The surface this nanobody covered was a patch of strands and loops on MreC, a cell shape-determining protein from the Microgenomates group. It mixed arginines and glutamates with leucines and a few aromatic side chains.

The target sequence was: MKIDLGGSEGVEIGMNLVSENIYVGRVVLVNDRESLVQLPTDPNSRMPVVVKQPGSTGFQARGLLIGKFGGQLVLERVLQEEEIRQGDLVVTSGEEGYLPDLVIGQIKEVVKGTAEIYQQAAVSPLIDYSSLRFVFLVMP

The starting nanobody was: EVQLVESGGGLVQAGESLRLSCAASGSDIRIYDAGWYRQPPGKQREGVAAIDDLGMPGYAESVKGRFAISKANAKNTVYLQMNSLRPEDTAVYYCKVTVGLTDYWGQGTQVTVSS

Structure prediction before any mutation:
Amino acid sequence: MKIDLGGSEGVEIGMNLVSENIYVGRVVLVNDRESLVQLPTDPNSRMPVVVKQPGSTGFQARGLLIGKFGGQLVLERVLQEEEIRQGDLVVTSGEEGYLPDLVIGQIKEVVKGTAEIYQQAAVSPLIDYSSLRFVFLVMP
Amino acid sequence: EVQLVESGGGLVQAGESLRLSCAASGSDIRIYDAGWYRQPPGKQREGVAAIDDLGMPGYAESVKGRFAISKANAKNTVYLQMNSLRPEDTAVYYCKVTVGLTDYWGQGTQVTVSS
């Protein structure tokens, strides 16, 4: 996703874009008057996340959120013993330069393997990234 | 950047125990998760145990109740305690550590369990 803000406006690589409490994307390239933003659905996106029950103050699981071709999100690297359920929130963990506690999506379907140490889940984004009108760039 | 040193493998009899160690060295180590994988003779590598940054462990069904993964944060070291070893546990054991979003693998250490 391209934005019409760049280094001339103070944009830096790694800055988060948000809409209220929703994570939108992260700046990955900065030119003078434009920048590229990596969305969670980007096939090259890997993000450290946590899983929370709606309304909870804590989290019950950790994982990596992976973008897939076709705009899909997959939660991977969740330990088999950690509890995740359909409808749970997928939230930024605050690791690796991400702002904490920004919602990305909800678990749509959990996939468990009996011989695996990890489980996976399909995740539905909370927002339609193609319909965004306003986002905030969070300055450090 | 990150280097892993595995130790603790060897030859033991069925029913005995071994403790594997995996020491991570390098600048500014922050472990996202760590784990142990094994490759039995003539088979594909399989997951054995993993532990996350919060200390939550996970195990393959075949080792639950017999193996225990732990970590010592002050030493950047991950351990696998292997109790009640069986001949089917014979494999090369590999440590994997994820620092940031990058996976690092150890060289492997041989564990051989004779009946």

Every structure and binding effect here was predicted by a model, and none was measured. Residues are numbered sequentially along each chain, without an antibody scheme. A script made each mutant from the best design so far, which we'll call the template.

## Mutant 1: Tyr32 to Thr, Gly100 to Ile

The binder's Tyr32, in CDR1, lay against the target's Arg62, Leu64 and Glu95 and hydrogen-bonded to its Gly63 backbone. Gly100, in CDR3, grazed target Glu96. With threonine and isoleucine tried in their places, predicted binding dropped. No reliable pose emerged. Losing the ring was a plausible cause, though either swap could have contributed.

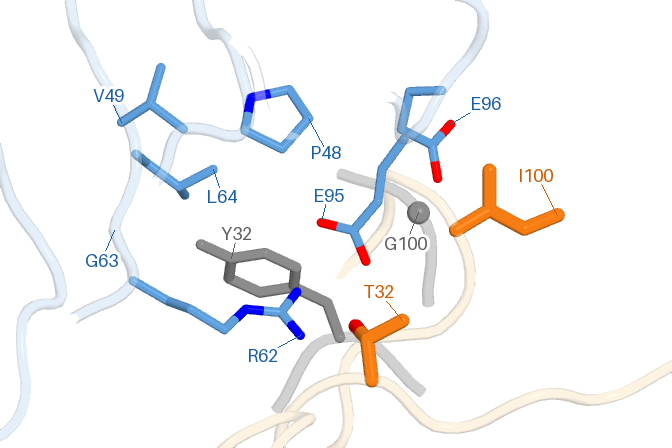
Tyr32 to Thr and Gly100 to Ile are overlaid on the earlier pose, with old side chains gray, new ones orange, and target residues, including Arg62, Leu64 and Glu96, blue. Here and below, any dashes link polar atoms that lie close in one sampled model; the description keeps to bonds found in a majority of the models.

## Mutant 2: Tyr32 to Met

Here the same tyrosine was swapped alone. Once methionine was in the sequence, predicted affinity was lower. The binder could not be placed with confidence, but a flexible hydrophobic chain was probably a poor substitute for a flat ring and its hydroxyl.

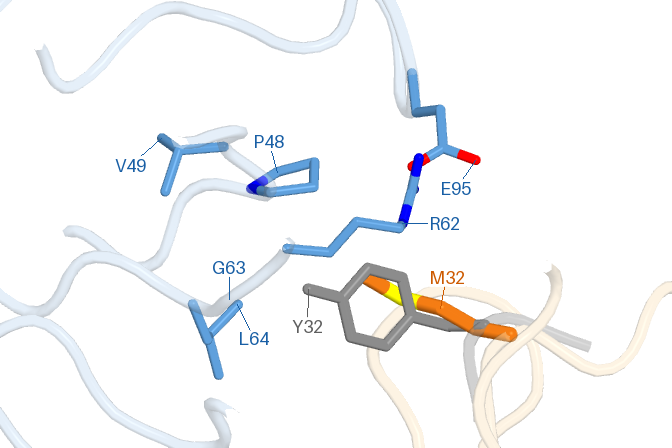
Tyr32 to Met is shown beside target Arg62, Gly63, Leu64 and Glu95.

## Mutant 3: Gly58 to Tyr

Gly58, in CDR2, lightly touched the target's Leu79 and Glu81. What happened to modelled binding with tyrosine there? It went down, leaving no dependable pose. The ring may have needed more room than this target loop allowed.

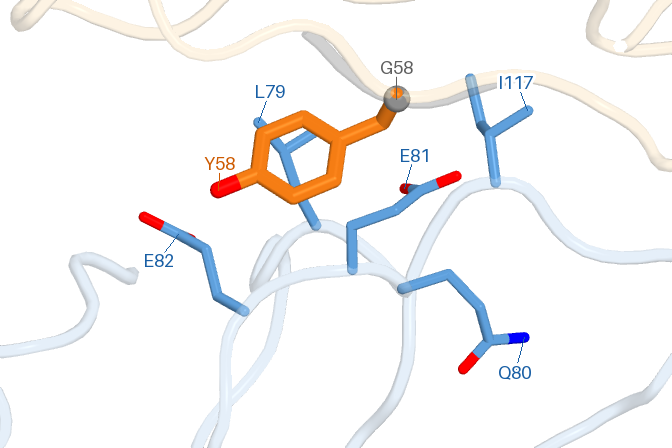
Gly58 to Tyr is overlaid on the earlier pose near target Leu79 and Glu81.

## Mutant 4: Gly58 to Ser, Gly100 to Val

These swaps gave modest side chains to both lightly touching glycines. The binder bearing them was predicted to engage the target less tightly than the template. Its placement was uncertain. Either site might have needed glycine's small size or backbone freedom.

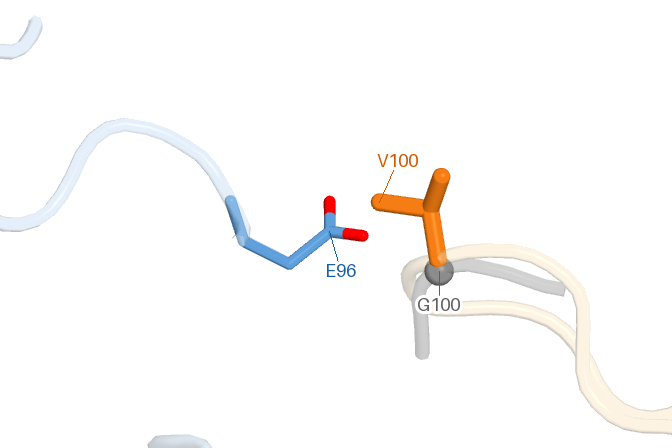
Gly100 to Val is overlaid on the earlier pose beside target Glu96.

## Mutant 5: Arg30 to Asn

Arg30, in CDR1, only brushed target Glu95. Predicted binding after the swap to asparagine remained comparable, and the template stayed. The new residue brushed target Glu96 instead, apparently trading one marginal contact for another.

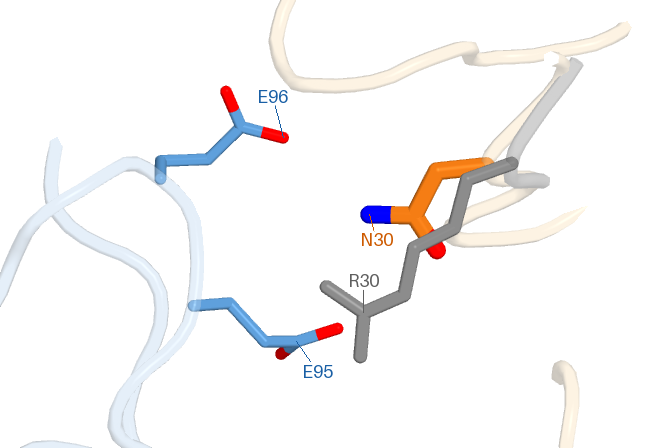
Arg30 to Asn is shown with target Glu95 and Glu96.

## Mutant 6: Pro57 to Thr

Pro57, in CDR2, skimmed the target's Leu79 and Glu81. Threonine was tried, and binding rose in the model, making this the new template. Thr57 kept the same faint contacts. Elsewhere, binder Leu101 settled against target Glu96, while binder Met56 eased off target Glu82. Removing proline's constraint may have let the binder reseat, but the local contacts did not explain the gain.

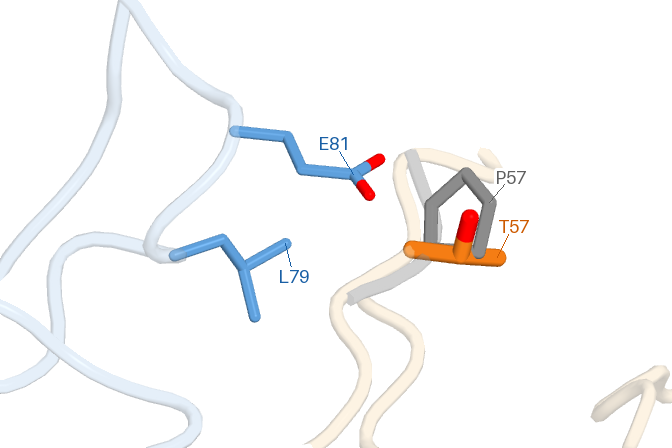
Pro57 to Thr is shown with target Leu79 and Glu81.

## Mutant 7: Gly58 to Leu, Asp103 to Leu

Binder Gly58 now grazed the target's Leu79 and Ile117, and Asp103, in CDR3, formed a salt bridge with target Arg77. Once both were leucine, predicted affinity was far lower. There was no trustworthy pose, but leucine could not have kept the bridge and may have crowded position 58.

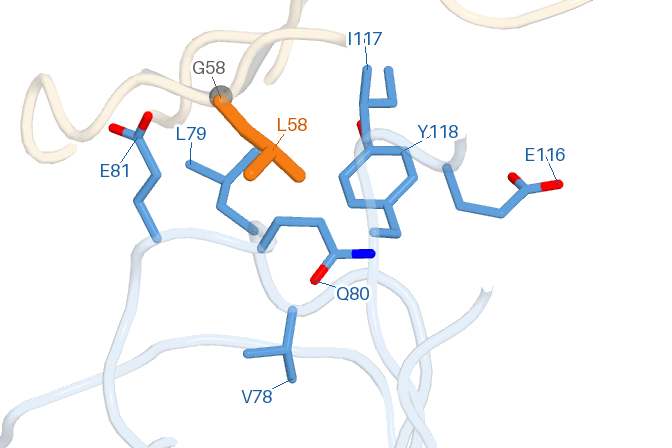
Gly58 to Leu is overlaid on the earlier pose near target Leu79 and Ile117.

## Mutant 8: Thr98 to Ser, Leu101 to Ile

In CDR3, Thr98 hydrogen-bonded to target Arg77, while Leu101 rested on target Glu96 and made a backbone hydrogen bond to target Arg46. What happened with serine and isoleucine was that computed binding went down sharply. No clear pose explained it. Both swaps were conservative, so exact side-chain shape probably mattered at one site or both.

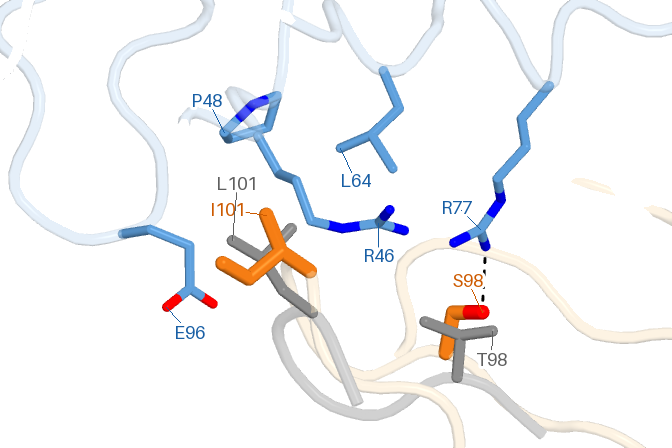
Thr98 to Ser and Leu101 to Ile are shown with target Arg46, Arg77 and Glu96.

## Mutant 9: Met56 to Glu, Asp103 to Lys

Met56, in CDR2, lightly touched the target's Leu79 and Glu82, and binder Asp103 paired with target Arg77. The binder bearing glutamate and lysine there was predicted to hold far less tightly than the template. Its pose was unresolved, but each swap would have put like charges together, making repulsion a likely cause.

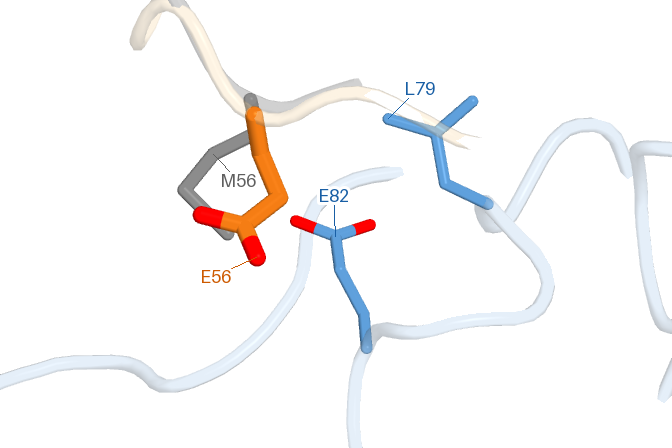
Met56 to Glu is overlaid on the earlier pose near target Leu79 and Glu82.

## Mutant 10: Ala50 to Gly, Thr98 to Gln

Ala50, in CDR2, sat against target Tyr118, and binder Thr98 bonded to target Arg77. Modelled binding after swaps to glycine and glutamine deteriorated greatly, with no convincing pose. Glycine removed a methyl that suited the aromatic ring, and glutamine added length, so either could have been responsible.

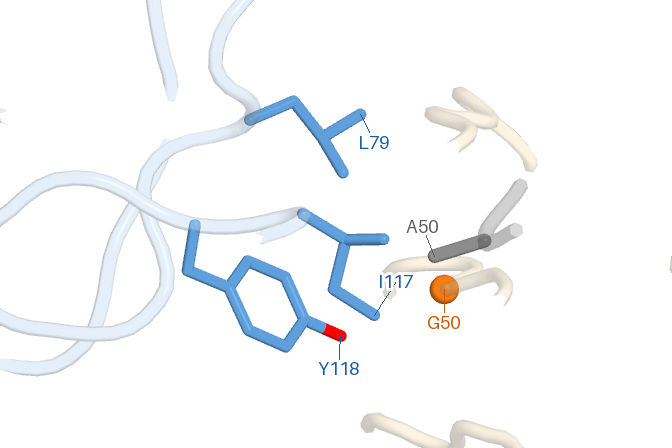
Ala50 to Gly is shown with target Leu79, Ile117 and Tyr118.

## Mutant 11: Gly58 to Thr, Tyr59 to Asn

In CDR2, Gly58 skimmed the target's Leu79 and Ile117, and neighbouring Tyr59 skimmed the target's Glu81, Glu116 and Ile117. Threonine and asparagine were tried together, and predicted binding dropped steeply. The model found no firm placement. Crowding at position 58 again seemed plausible, though the lost ring may also have counted.

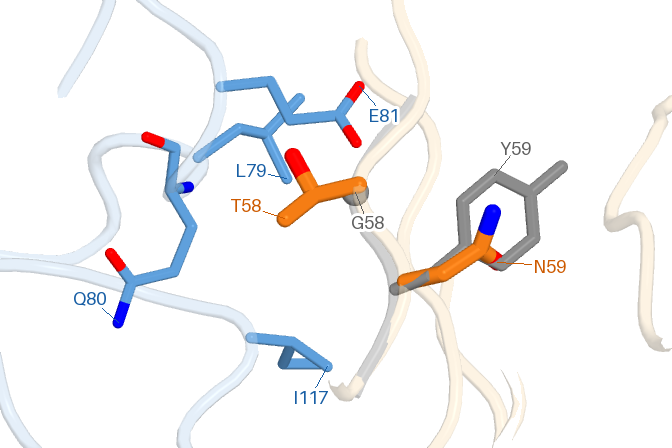
Gly58 to Thr and Tyr59 to Asn are overlaid on the earlier pose near target Leu79, Glu81 and Ile117.

## Mutant 12: Gly58 to Arg

The same glycine, beside target Leu79 and Ile117, was now swapped alone. Once arginine was in place, computed affinity was far lower, and the pose was uncertain. The target's nearby glutamates might have welcomed a positive charge, but space or backbone geometry apparently mattered more.

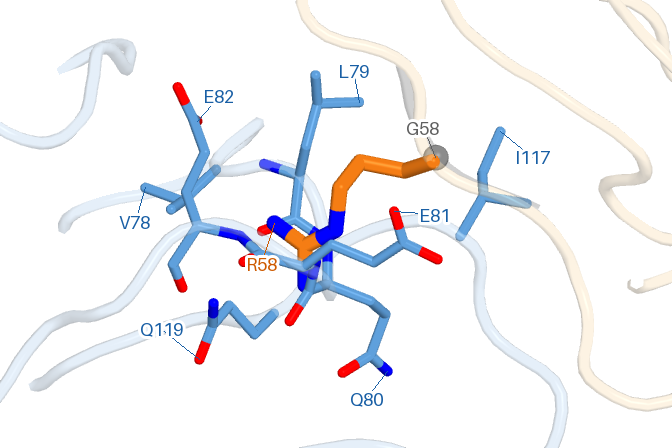
Gly58 to Arg is overlaid on the earlier pose near target Leu79, Glu81, Glu82 and Ile117.

## Mutant 13: Asp33 to Glu, Thr57 to Lys

Asp33, in CDR1, made a salt bridge to target Arg77 and a hydrogen bond to target Tyr118. Binder Thr57 grazed target Leu79 and Glu81. What happened to predicted binding with glutamate and lysine? It stayed put, as did the template.

Glu33 kept both bonds and also leaned on target Tyr118. Lys57 lay against target Glu81 and made backbone hydrogen bonds with it, and binder Met56 returned to target Glu82. However, the binder's Tyr32 and Ala50 lost their packing against target Leu64 and Tyr118, and its Asp52 lost a salt bridge to target Arg62. Gains and losses may have cancelled.

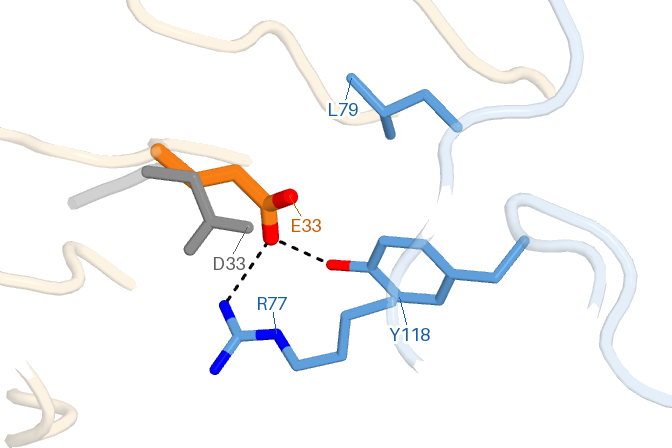
Asp33 to Glu is shown with target Arg77, Leu79 and Tyr118.

## Mutant 14: Leu101 to Tyr

Binder Leu101 met target Glu96 by packing and target Arg46 through its backbone. The binder bearing tyrosine there was expected to engage far less tightly than the template. No credible pose emerged. Alongside the earlier isoleucine mutant, this suggested a site fitted to leucine's shape.

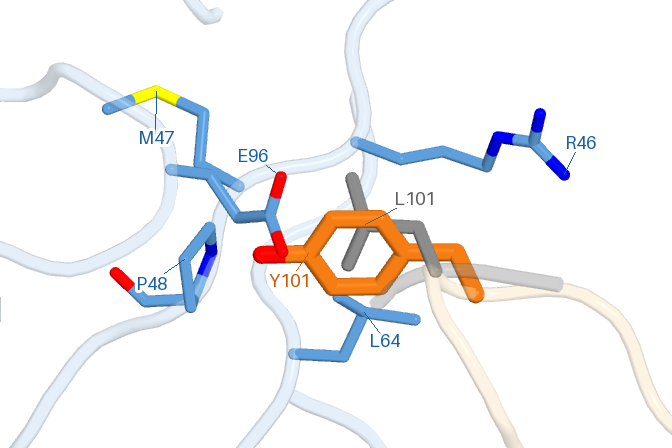
Leu101 to Tyr is shown with target Arg46, Pro48 and Glu96.

## Mutant 15: Arg30 to Ser

In this template, binder Arg30 formed a salt bridge with target Glu95. Predicted binding after the swap to serine deteriorated. Ser30 made no lasting contact, binder Tyr32 came off target Leu64, and binder Asp52 lost its bridge to target Arg62. Asparagine had perhaps been tolerated because the starting design had no bridge at position 30 to lose.

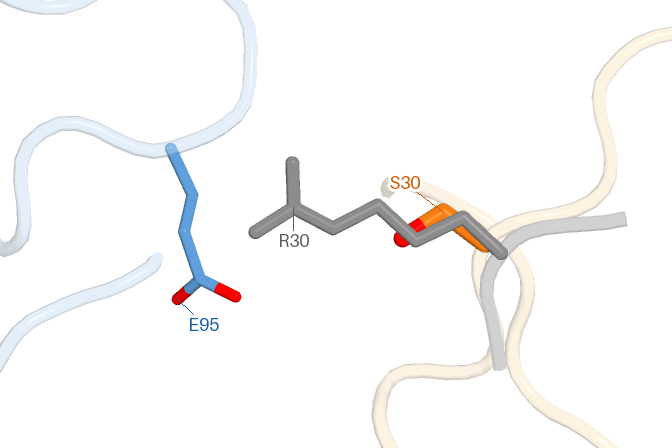
Arg30 to Ser is shown with target Glu95.

## Mutant 16: Gly55 to Asp, Met56 to Lys

In CDR2, Gly55 had no consistent target contact, and Met56 just reached the target's Leu79 and Glu82. Aspartate and lysine were tried, and modelled binding rose greatly, so this became the template. Lys56 formed a salt bridge with target Glu82, Asp55 found no steady partner, and binder Asp103 gained a bridge to target Arg46. A positive charge facing the acidic loop was the likely benefit, consistent with the decline in the Glu56 mutant, although neither swap was tested alone.

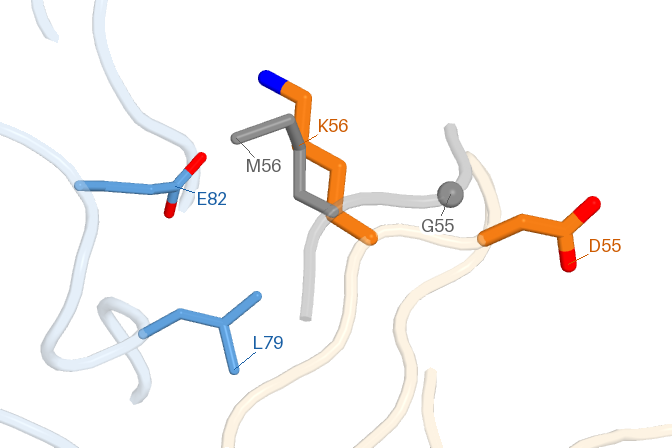
Gly55 to Asp and Met56 to Lys are shown with target Leu79 and Glu82.

## Mutant 17: Tyr32 to Gln, Thr98 to Gln

Binder Tyr32 still lay on the target's Arg62, Leu64 and Glu95 and bonded to its Gly63, while binder Thr98 bonded to target Arg77. Once both were glutamine, predicted affinity was lower. Gln98 kept its hydrogen bond, but Gln32 exchanged the ring's contacts for a hydrogen bond to target Glu96. Binder Asp33 also switched its salt bridge from target Arg77 to Arg62. The lost ring seemed the likelier cause, given the methionine result, though the swaps were not separated.

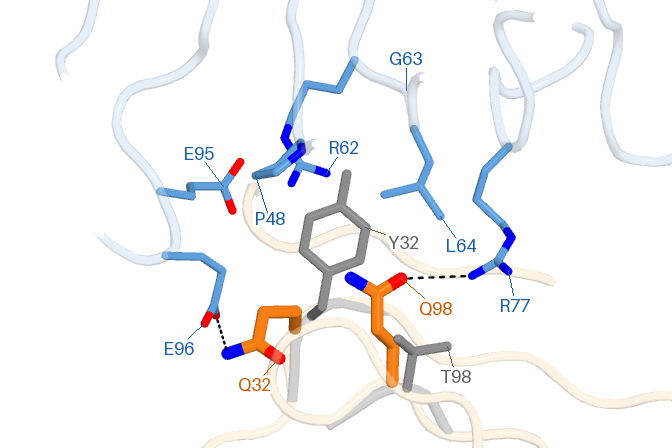
Tyr32 to Gln and Thr98 to Gln are shown with target Arg62, Leu64, Arg77 and Glu96.

## What the predictions favored

The best design was mutant 16, carrying Pro57 to Thr, Gly55 to Asp and Met56 to Lys. Its predicted binding was far better than the start's, and its interface was modelled with moderate confidence.

Its sequence was: EVQLVESGGGLVQAGESLRLSCAASGSDIRIYDAGWYRQPPGKQREGVAAIDDLDKTGYAESVKGRFAISKANAKNTVYLQMNSLRPEDTAVYYCKVTVGLTDYWGQGTQVTVSS

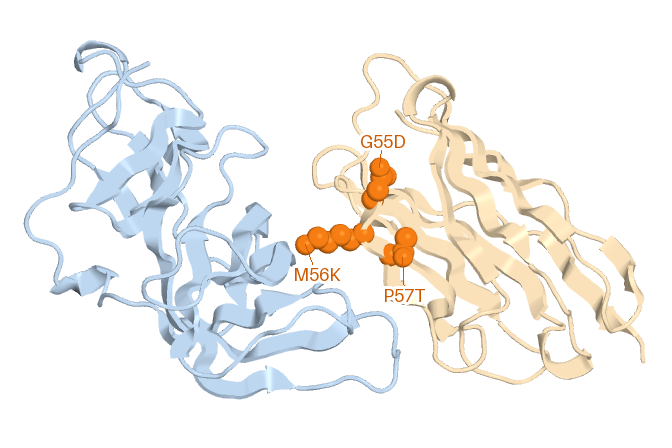
The whole final complex is shown with the target pale blue, the binder pale orange, and the swapped side chains Asp55, Lys56 and Thr57 as orange spheres.

So what did this target want? The predictions favored matched charges: acids at binder positions 33 and 103 for target Arg77, with 103 also reaching target Arg46, and lysines at binder positions 56 and 64 for target Glu82 and Glu81. They also favored keeping the binder's Arg30 and hydrogen-bonding Thr98, and replacing its Pro57 with threonine. Packing came from the binder's aromatic Tyr32 and aliphatic Leu101 and Ala50, along with Tyr37 and Leu54, which were never varied.

The things to avoid in the binder, by these predictions, were a side chain at Gly58, loss of the Tyr32 ring and a different shape at Leu101. On the weaker evidence of paired swaps, so were enlarging Gly100 and giving position 56 or 103 the same charge as its target partner.